Minibinder design against sigma factor YlaC

Target, the Corynebacterium RNA polymerase sigma factor YlaC: MSTPSADDQRQFTLTYNETYTKVLAYLRRRSDADTAADLTAEVFVRAWRSREALWDAKHELAWLYGVARNVLLEFYRQRDHDQQGISALEGGASTQRTGGLPQVEHAAPDVTASVDSALDISRTLTSLTRSDQELLTLHAWEGLDAPQIAEVLGIAPGTARVHLHRARSRLAGALAGTPQTHYGSKATR

Starting binder, 63 residues: MSLELMVMKAAIITLLEIMEERAPSEEKREMTREFKEYIFNKDFSSPEEMLEALQEFIKKLAQ

This is the structural model for those sequences.
Amino acid sequence: MSTPSADDQRQFTLTYNETYTKVLAYLRRRSDADTAADLTAEVFVRAWRSREALWDAKHELAWLYGVARNVLLEFYRQRDHDQQGISALEGGASTQRTGGLPQVEHAAPDVTASVDSALDISRTLTSLTRSDQELLTLHAWEGLDAPQIAEVLGIAPGTARVHLHRARSRLAGALAGTPQTHYGSKATR
Amino acid sequence: MSLELMVMKAAIITLLEIMEERAPSEEKREMTREFKEYIFNKDFSSPEEMLEALQEFIKKLAQ
């Protein structure tokens, strides 16, 4: 069982060649070029060790993104542990992490009506949860549908579907706040 | 690209997908598709730059 066959190596090489660039891009978007290269190597080391599970997966690429996600979370968890001594800045108590927002301070209070659409989109984007953000990035960048996202995240497909729909609906609501962009939002259900 | 920009770009691309699906004419659908490709490919230096581009597109689309 520990000795790979020539067929195993050939099949894995085909999978590697088809998925390497996509896994690298996934990791690069969520880290940096040097980190992504190292983490991609780790993903494929794990994939080789678990190659039977990879080949049994309903969606091989989604399975690999799931491994990549675990590798990435482990990387950030370790980095956060190492950085806990760095976040000792409570010295000021002026800790408005959101208070120092890009409020333009122009005291532009009254002409906001012409900028409301931009502010609505900005507020909507800022209000997205980390979970919503992950779902939208998996959909927009990796091109995954709800079943594939569910496989990446290790959640039920129905849960992924509900959450993705919620995130898209929230974004669509930002468009409804813009008078000029009411595209046929008719009763379609 | 920073994580913030990556997430914002994904959200804007999703918005543009919705707008493309709902476009009232073939001309506006094509304009939206072209802008989506522009957003996808452009290296934005800040979230503000990206929002400005989106605002300009929305204004153009309304005219």

The site on the target is mostly helical. It includes a hydrophobic patch (I121, L125, L136, L171, A172, L175), a polar and aromatic stretch (Q133, T137, H139, W141), the charged R168 and the small S114, A118 and S122. Target R29 and R30 and the loop residues S94 and L101 also border it. The starting binder lays its helix 1 along this surface, with further contacts from helices 2 and 3.

Structures and outcomes here are computed rather than measured, with each edit's effect inferred from the predicted quality of the interface. Every variant is made from the best design so far and compared with it.

Variant 1. If V7T/A10D goes ahead, the starting design is predicted to remain by far the better binder. Both positions are in helix 1, where V7 rests against target Q133 and A10 against target T137. The variant has no reliable modelled placement, so its new contacts are unknown. Aspartate may put a charge where it cannot be solvated, and threonine makes a nonpolar contact partly polar, but the two effects cannot be separated. Neither edit is kept.

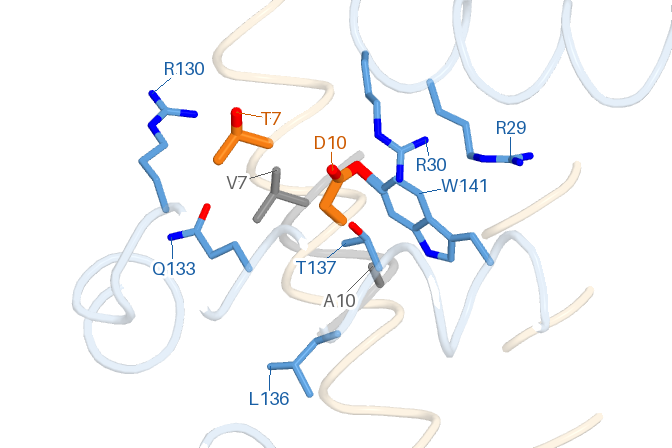
Binder edits V7T/A10D near target Q133, L136, T137 and W141, with old side chains in gray, new ones in orange and target residues in blue. Each close-up shows one of several predicted models, with close polar atoms joined by dashes; some don't hold up in repeat predictions, and the text doesn't count them.

Variant 2. There is reason to expect that K9W/T14L/L61I makes binding much weaker. In helix 1, K9 lies against target W141 and T14 against target L136 and L171, while L61 in helix 3 meets target Y183. After the edits, the model cannot settle on a bound arrangement. Tryptophan and leucine are both bulkier than the residues they replace and may crowd the helix 1 face, though no single edit can be blamed. All three are dropped.

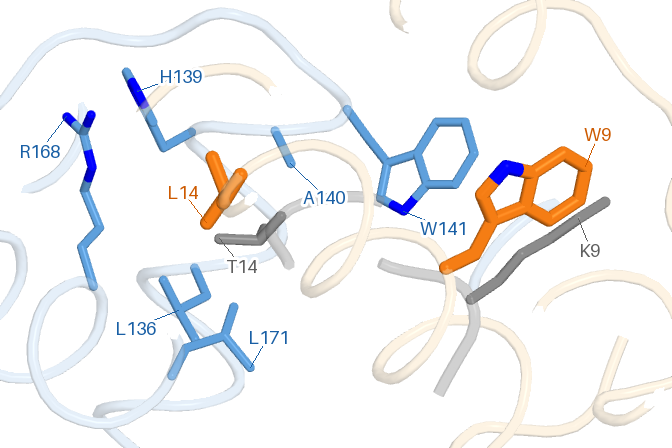
K9W and T14L, shown with target L136, A140, W141 and L171.

Variant 3. In the presence of A10H, predicted binding appears greatly diminished. The methyl group of A10 sits against target T137, and with histidine in its place no dependable complex emerges. This edit stands alone, so the loss belongs to position 10. The likely reason is that helix 1 runs too close to the target here to admit a ring, and lack of room could also apply to the aspartate of variant 1. Alanine stays.

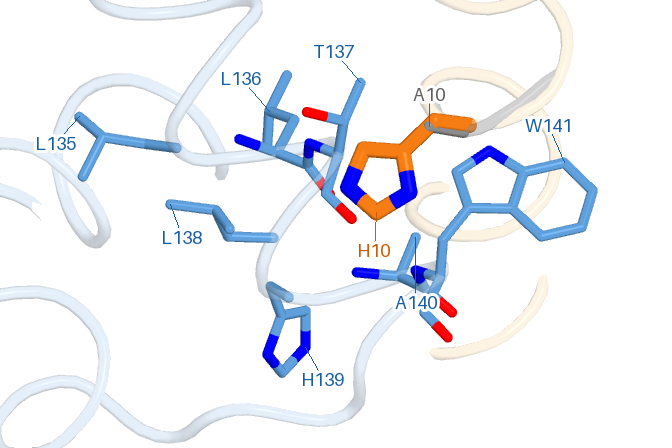
A10H laid onto the earlier design's position, beside target L136, T137, A140 and W141.

Variant 4. The Q55M variant is predicted to be a stronger binder than the starting design. Q55, in helix 3, touches target A118, whereas methionine reaches target S117, A118 and I121. The binder shifts on the site, and its A11 loses contact with target L125. A flexible nonpolar side chain probably suits this edge of the hydrophobic patch better than an amide that prefers water. Q55M is carried forward in the new best design so far.

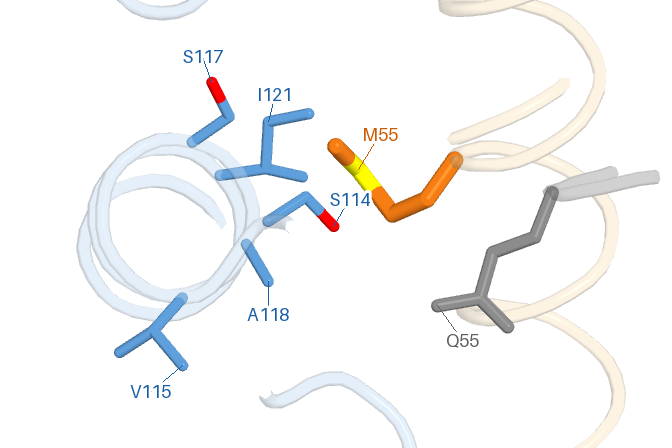
Q55M with target S114, S117, A118 and I121.

Variant 5. If K9Y/E17Y/E48D goes ahead, the best design so far is expected to bind far better than the result. E17, in helix 1, hydrogen-bonds to target H139 and forms a salt bridge with target R168. K9 lies on target W141, and E48 in helix 3 has no lasting target contact. The variant cannot be placed with confidence. Tyrosine lacks the charge for the salt bridge, which is a plausible cause, but an aromatic at position 9 also features in variant 2 and may contribute. The edits are discarded.

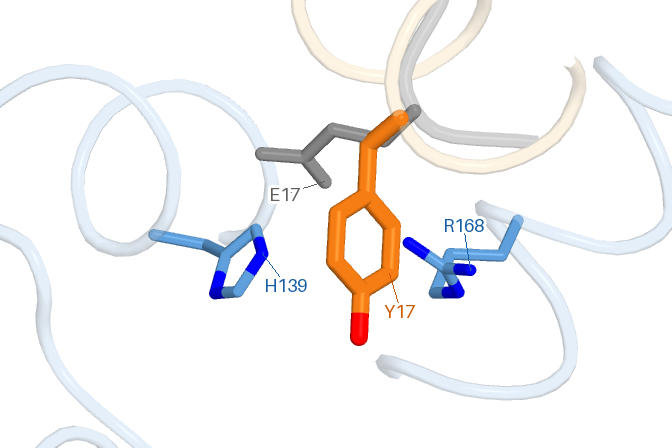
E17Y overlaid on the earlier design's position, with target H139 and R168.

Variant 6. There is reason to expect that K36R makes binding neither stronger nor weaker. Position 36 is in helix 2, and neither lysine nor arginine there keeps a contact with the target. Exchanging one long, positive side chain for another away from the interface gives the target little to respond to. K36 is retained.

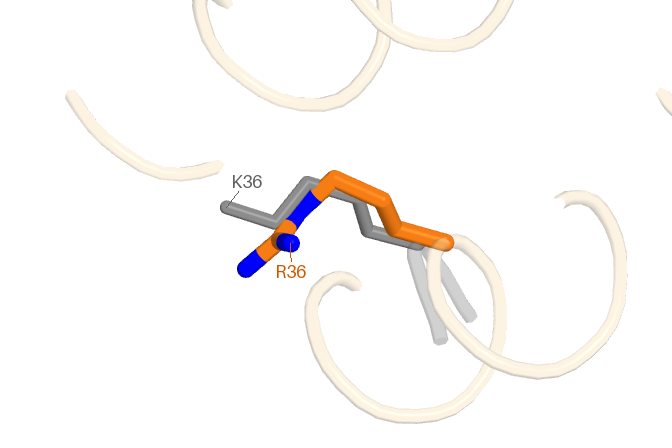
K36R, with no target residue close enough to be drawn.

Variant 7. In the presence of M19K/E48R, modelled binding appears diminished. Position 19 in helix 1 contacts target L175 as either methionine or lysine. E48 makes no persistent contact, and R48 only grazes target P109. Lysine can offer its carbon chain to a leucine, but it also brings a charge to the hydrophobic patch, which may be the cost. The charge reversal at position 48 could matter too, and neither edit is kept.

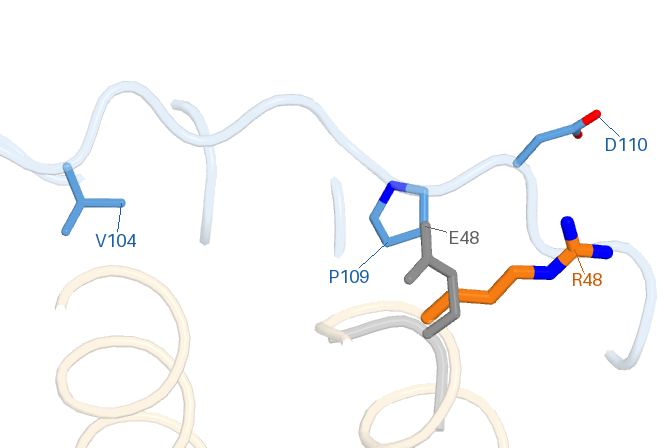
E48R near target V104, P109 and D110.

Variant 8. The E21D/K28R variant is predicted to be a much weaker binder than the best design so far. E21 in helix 1 forms a salt bridge with target R168, which the shorter aspartate only just reaches. In helix 2, K28 brushes target G184, and R28 instead brushes target Q180 and H182. The binder shifts, bringing its T14 against target R168. The lost salt bridge is the likelier explanation, though it is not isolated, and it suggests that reach matters as well as charge. Both edits are left behind.

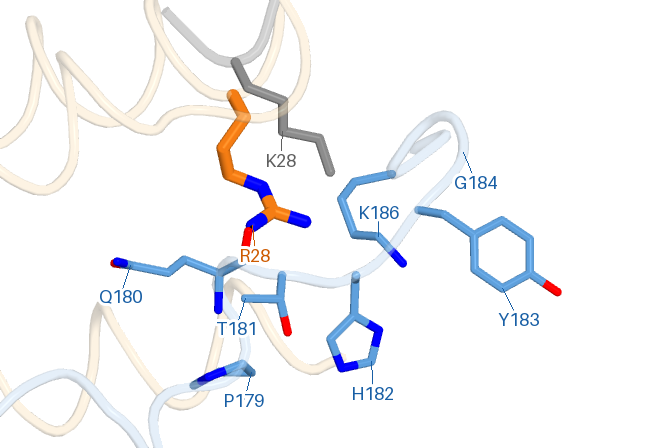
K28R beside target Q180, H182, Y183 and G184.

Variant 9. If L3Y goes ahead, the best design so far is predicted to be roughly matched as a binder. L3, near the start of helix 1, leans on target R30, while tyrosine instead hydrogen-bonds to target Q133. One contact is traded for another, apparently at similar value, so a new hydrogen bond need not mean a net gain. The edit is not adopted here.

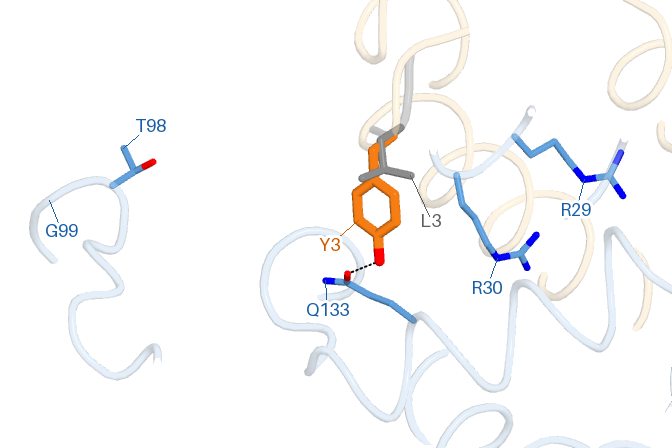
L3Y with target R29, R30 and Q133.

Variant 10. There is reason to expect that V7N/I13Q makes binding far weaker. In the best design so far, V7 contacts target L101 and Q133, and I13 contacts target A140. With both helix 1 residues turned into amides, the prediction offers no trustworthy complex. Burying polar groups without partners may be the problem. This is another variant with a polar residue at position 7, but as in variant 1 it comes with a second edit. V7 and I13 stay.

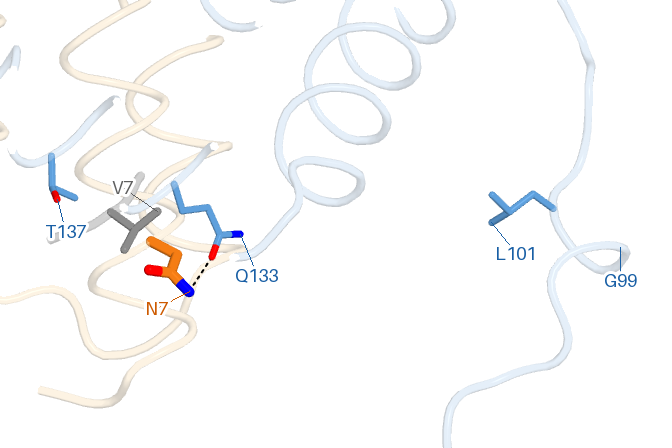
V7N among target L101, Q133 and T137.

Variant 11. In the presence of M8F/A11G, predicted binding appears enhanced. M8 touches target L125, and phenylalanine covers both L125 and target S122. One turn along helix 1, A11 rests on target L171, whereas glycine is only in light contact with L125 and L171. Binder I13 also gains a contact with target W141. The ring may cover the hydrophobic patch more fully while glycine lets the helix settle closer. Glycine usually costs helix stability, however, and the gain cannot be assigned to either edit. Both join Q55M in the best design so far.

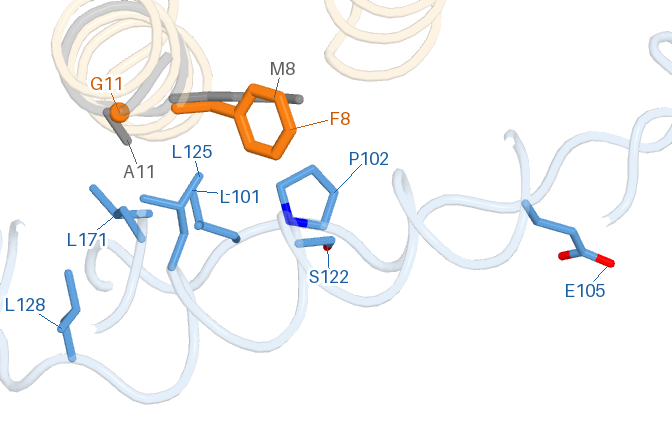
M8F/A11G with target S122, L125 and L171.

Variant 12. The P47F/E48D/L51F variant is expected to be a far weaker binder than the best design so far. All three edits are in helix 3. P47 has no regular target contact, while F47 lies against target loop residues L101 and P102. Position 48 stays clear of the target. L51 contacts target A118 and I121, but F51 contacts S114 and A118 instead. Losing I121 may matter, or the rings may disturb the binder's own packing, but the contacts alone do not explain so large a drop. None of the edits is kept.

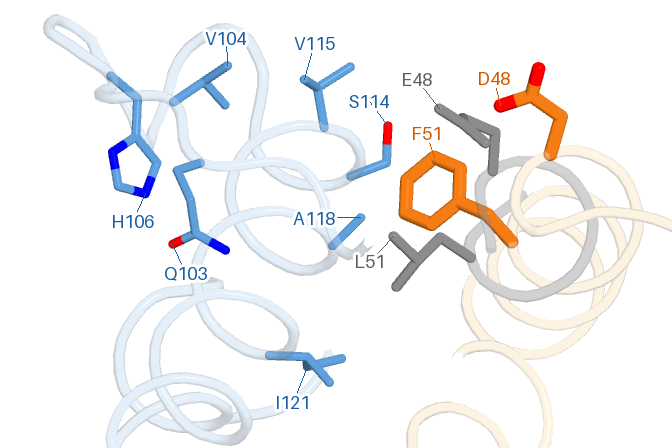
L51F and E48D, with target S114, A118 and I121.

Variant 13. If L15N/F40K goes ahead, the best design so far is predicted to stay much the better binder. L15 in helix 1 sits among target I121, L171 and L175, and F40 in helix 2 meets target W141. The edited binder finds no convincing position on the target. Each edit replaces a hydrophobic contact with a polar or charged group, so either could be responsible. Both are dropped.

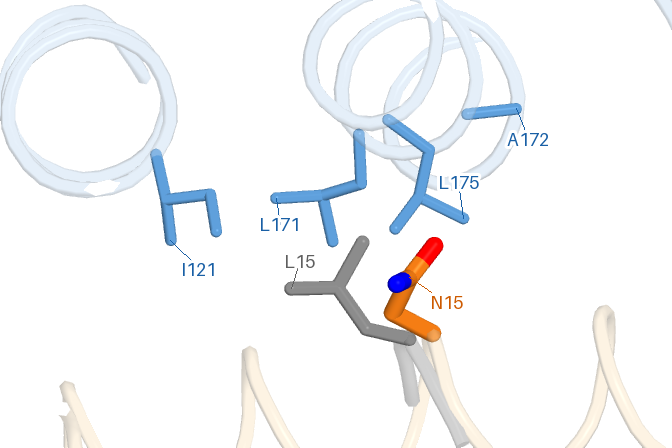
L15N superimposed on the earlier design's position, with target I121, L171, A172 and L175.

Variant 14. There is reason to expect that L3Y/L5Q/L15I, all in helix 1, makes binding stronger. L3 by now only skims target R29, whereas Y3 rests on target S94 and hydrogen-bonds to target Q133. Position 5 has no sustained target contact before or after. I15 keeps leucine's contacts with target I121, L171 and L175 and, unlike the asparagine of variant 13, remains hydrophobic. Binder E17 also comes to lie against target H139. L3Y alone made little difference in variant 9, so the gain may come from the other edits, the combination, or tyrosine fitting better after M8F/A11G. All three are carried forward.

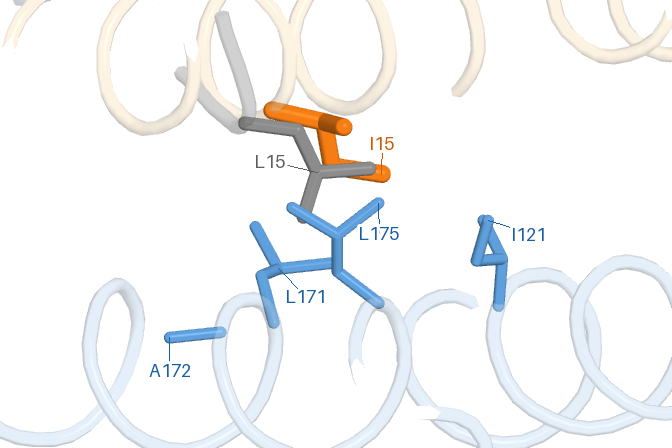
L15I with target I121, L171, A172 and L175.

Variant 15. In the presence of A10F, modelled binding appears sharply diminished. A10 still sits against target T137, and phenylalanine leaves the binder without a credible placement. Variants with an acidic, a polar aromatic and a nonpolar aromatic residue here all fare alike, which points to size more than polarity. A10 is retained.

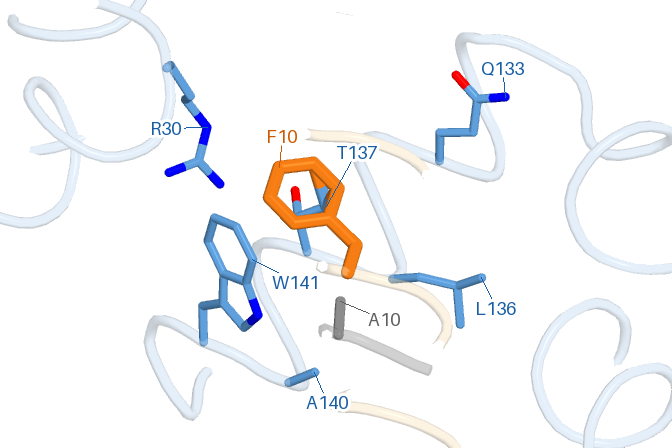
A10F near target Q133, L136, T137 and W141.

Variant 16. The P47D variant is predicted to be about the same as the best design so far in binding. Neither proline nor aspartate at this helix 3 position holds a contact with the target. The binder shifts and its M6 picks up target R30, with no clear benefit. The position seems to tolerate a charge because it lies outside the interface. The edit is not kept.

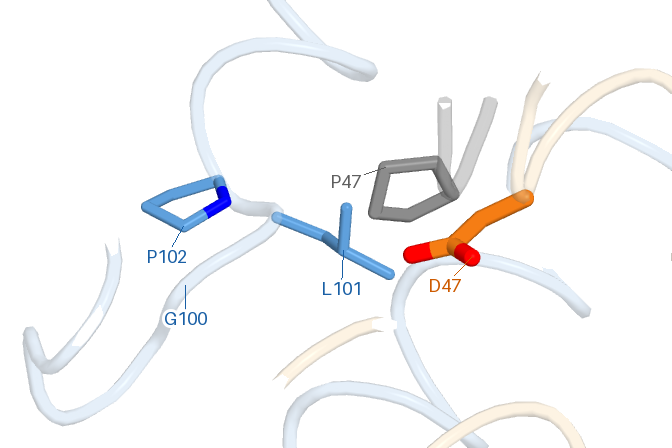
P47D near target G100, L101 and P102.

The best design overall is variant 14, which carries L3Y/L5Q/M8F/A11G/L15I/Q55M. Its modelled interface is confident, and it is predicted to bind far better than the starting design.

Final binder: MSYEQMVFKAGIITILEIMEERAPSEEKREMTREFKEYIFNKDFSSPEEMLEALMEFIKKLAQ

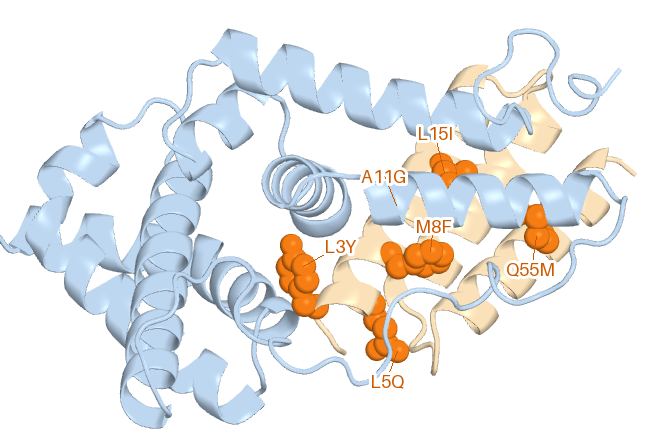
The whole final complex, with the target in pale blue, the binder in pale orange and side chains that differ from the start as orange spheres.

The predictions favor a binder whose helix 1 carries most of the interface, with nonpolar side chains over the target's hydrophobic patch. Binder F8 covers target L125, I15 sits among target I121, L171 and L175, and M19 meets target L175. Helix 3 extends this cover around target A118 with L51 and M55, and Q55M is the only predicted gain traced to a single edit.

Where helix 1 runs closest, the predictions favor small residues: alanine at position 10 against target T137, and glycine at position 11, at least alongside F8. The favored design also keeps binder V7 and I13 nonpolar, T14 against target L136 and L171, and M6, K9 and F40 against target W141. Its polar contacts come from glutamates at positions 17 and 21, long enough to pair with target R168, and from Y3 bonding to target Q133.

The clearest thing to avoid is a large side chain at position 10. On the less certain evidence of combined edits, the predictions also disfavor polar or charged residues at binder positions 7, 13, 15, 19 and 40, aromatics at 9 and 51, and removing or shortening the glutamates that face target R168. Away from the interface, K36R and P47D are predicted to change little.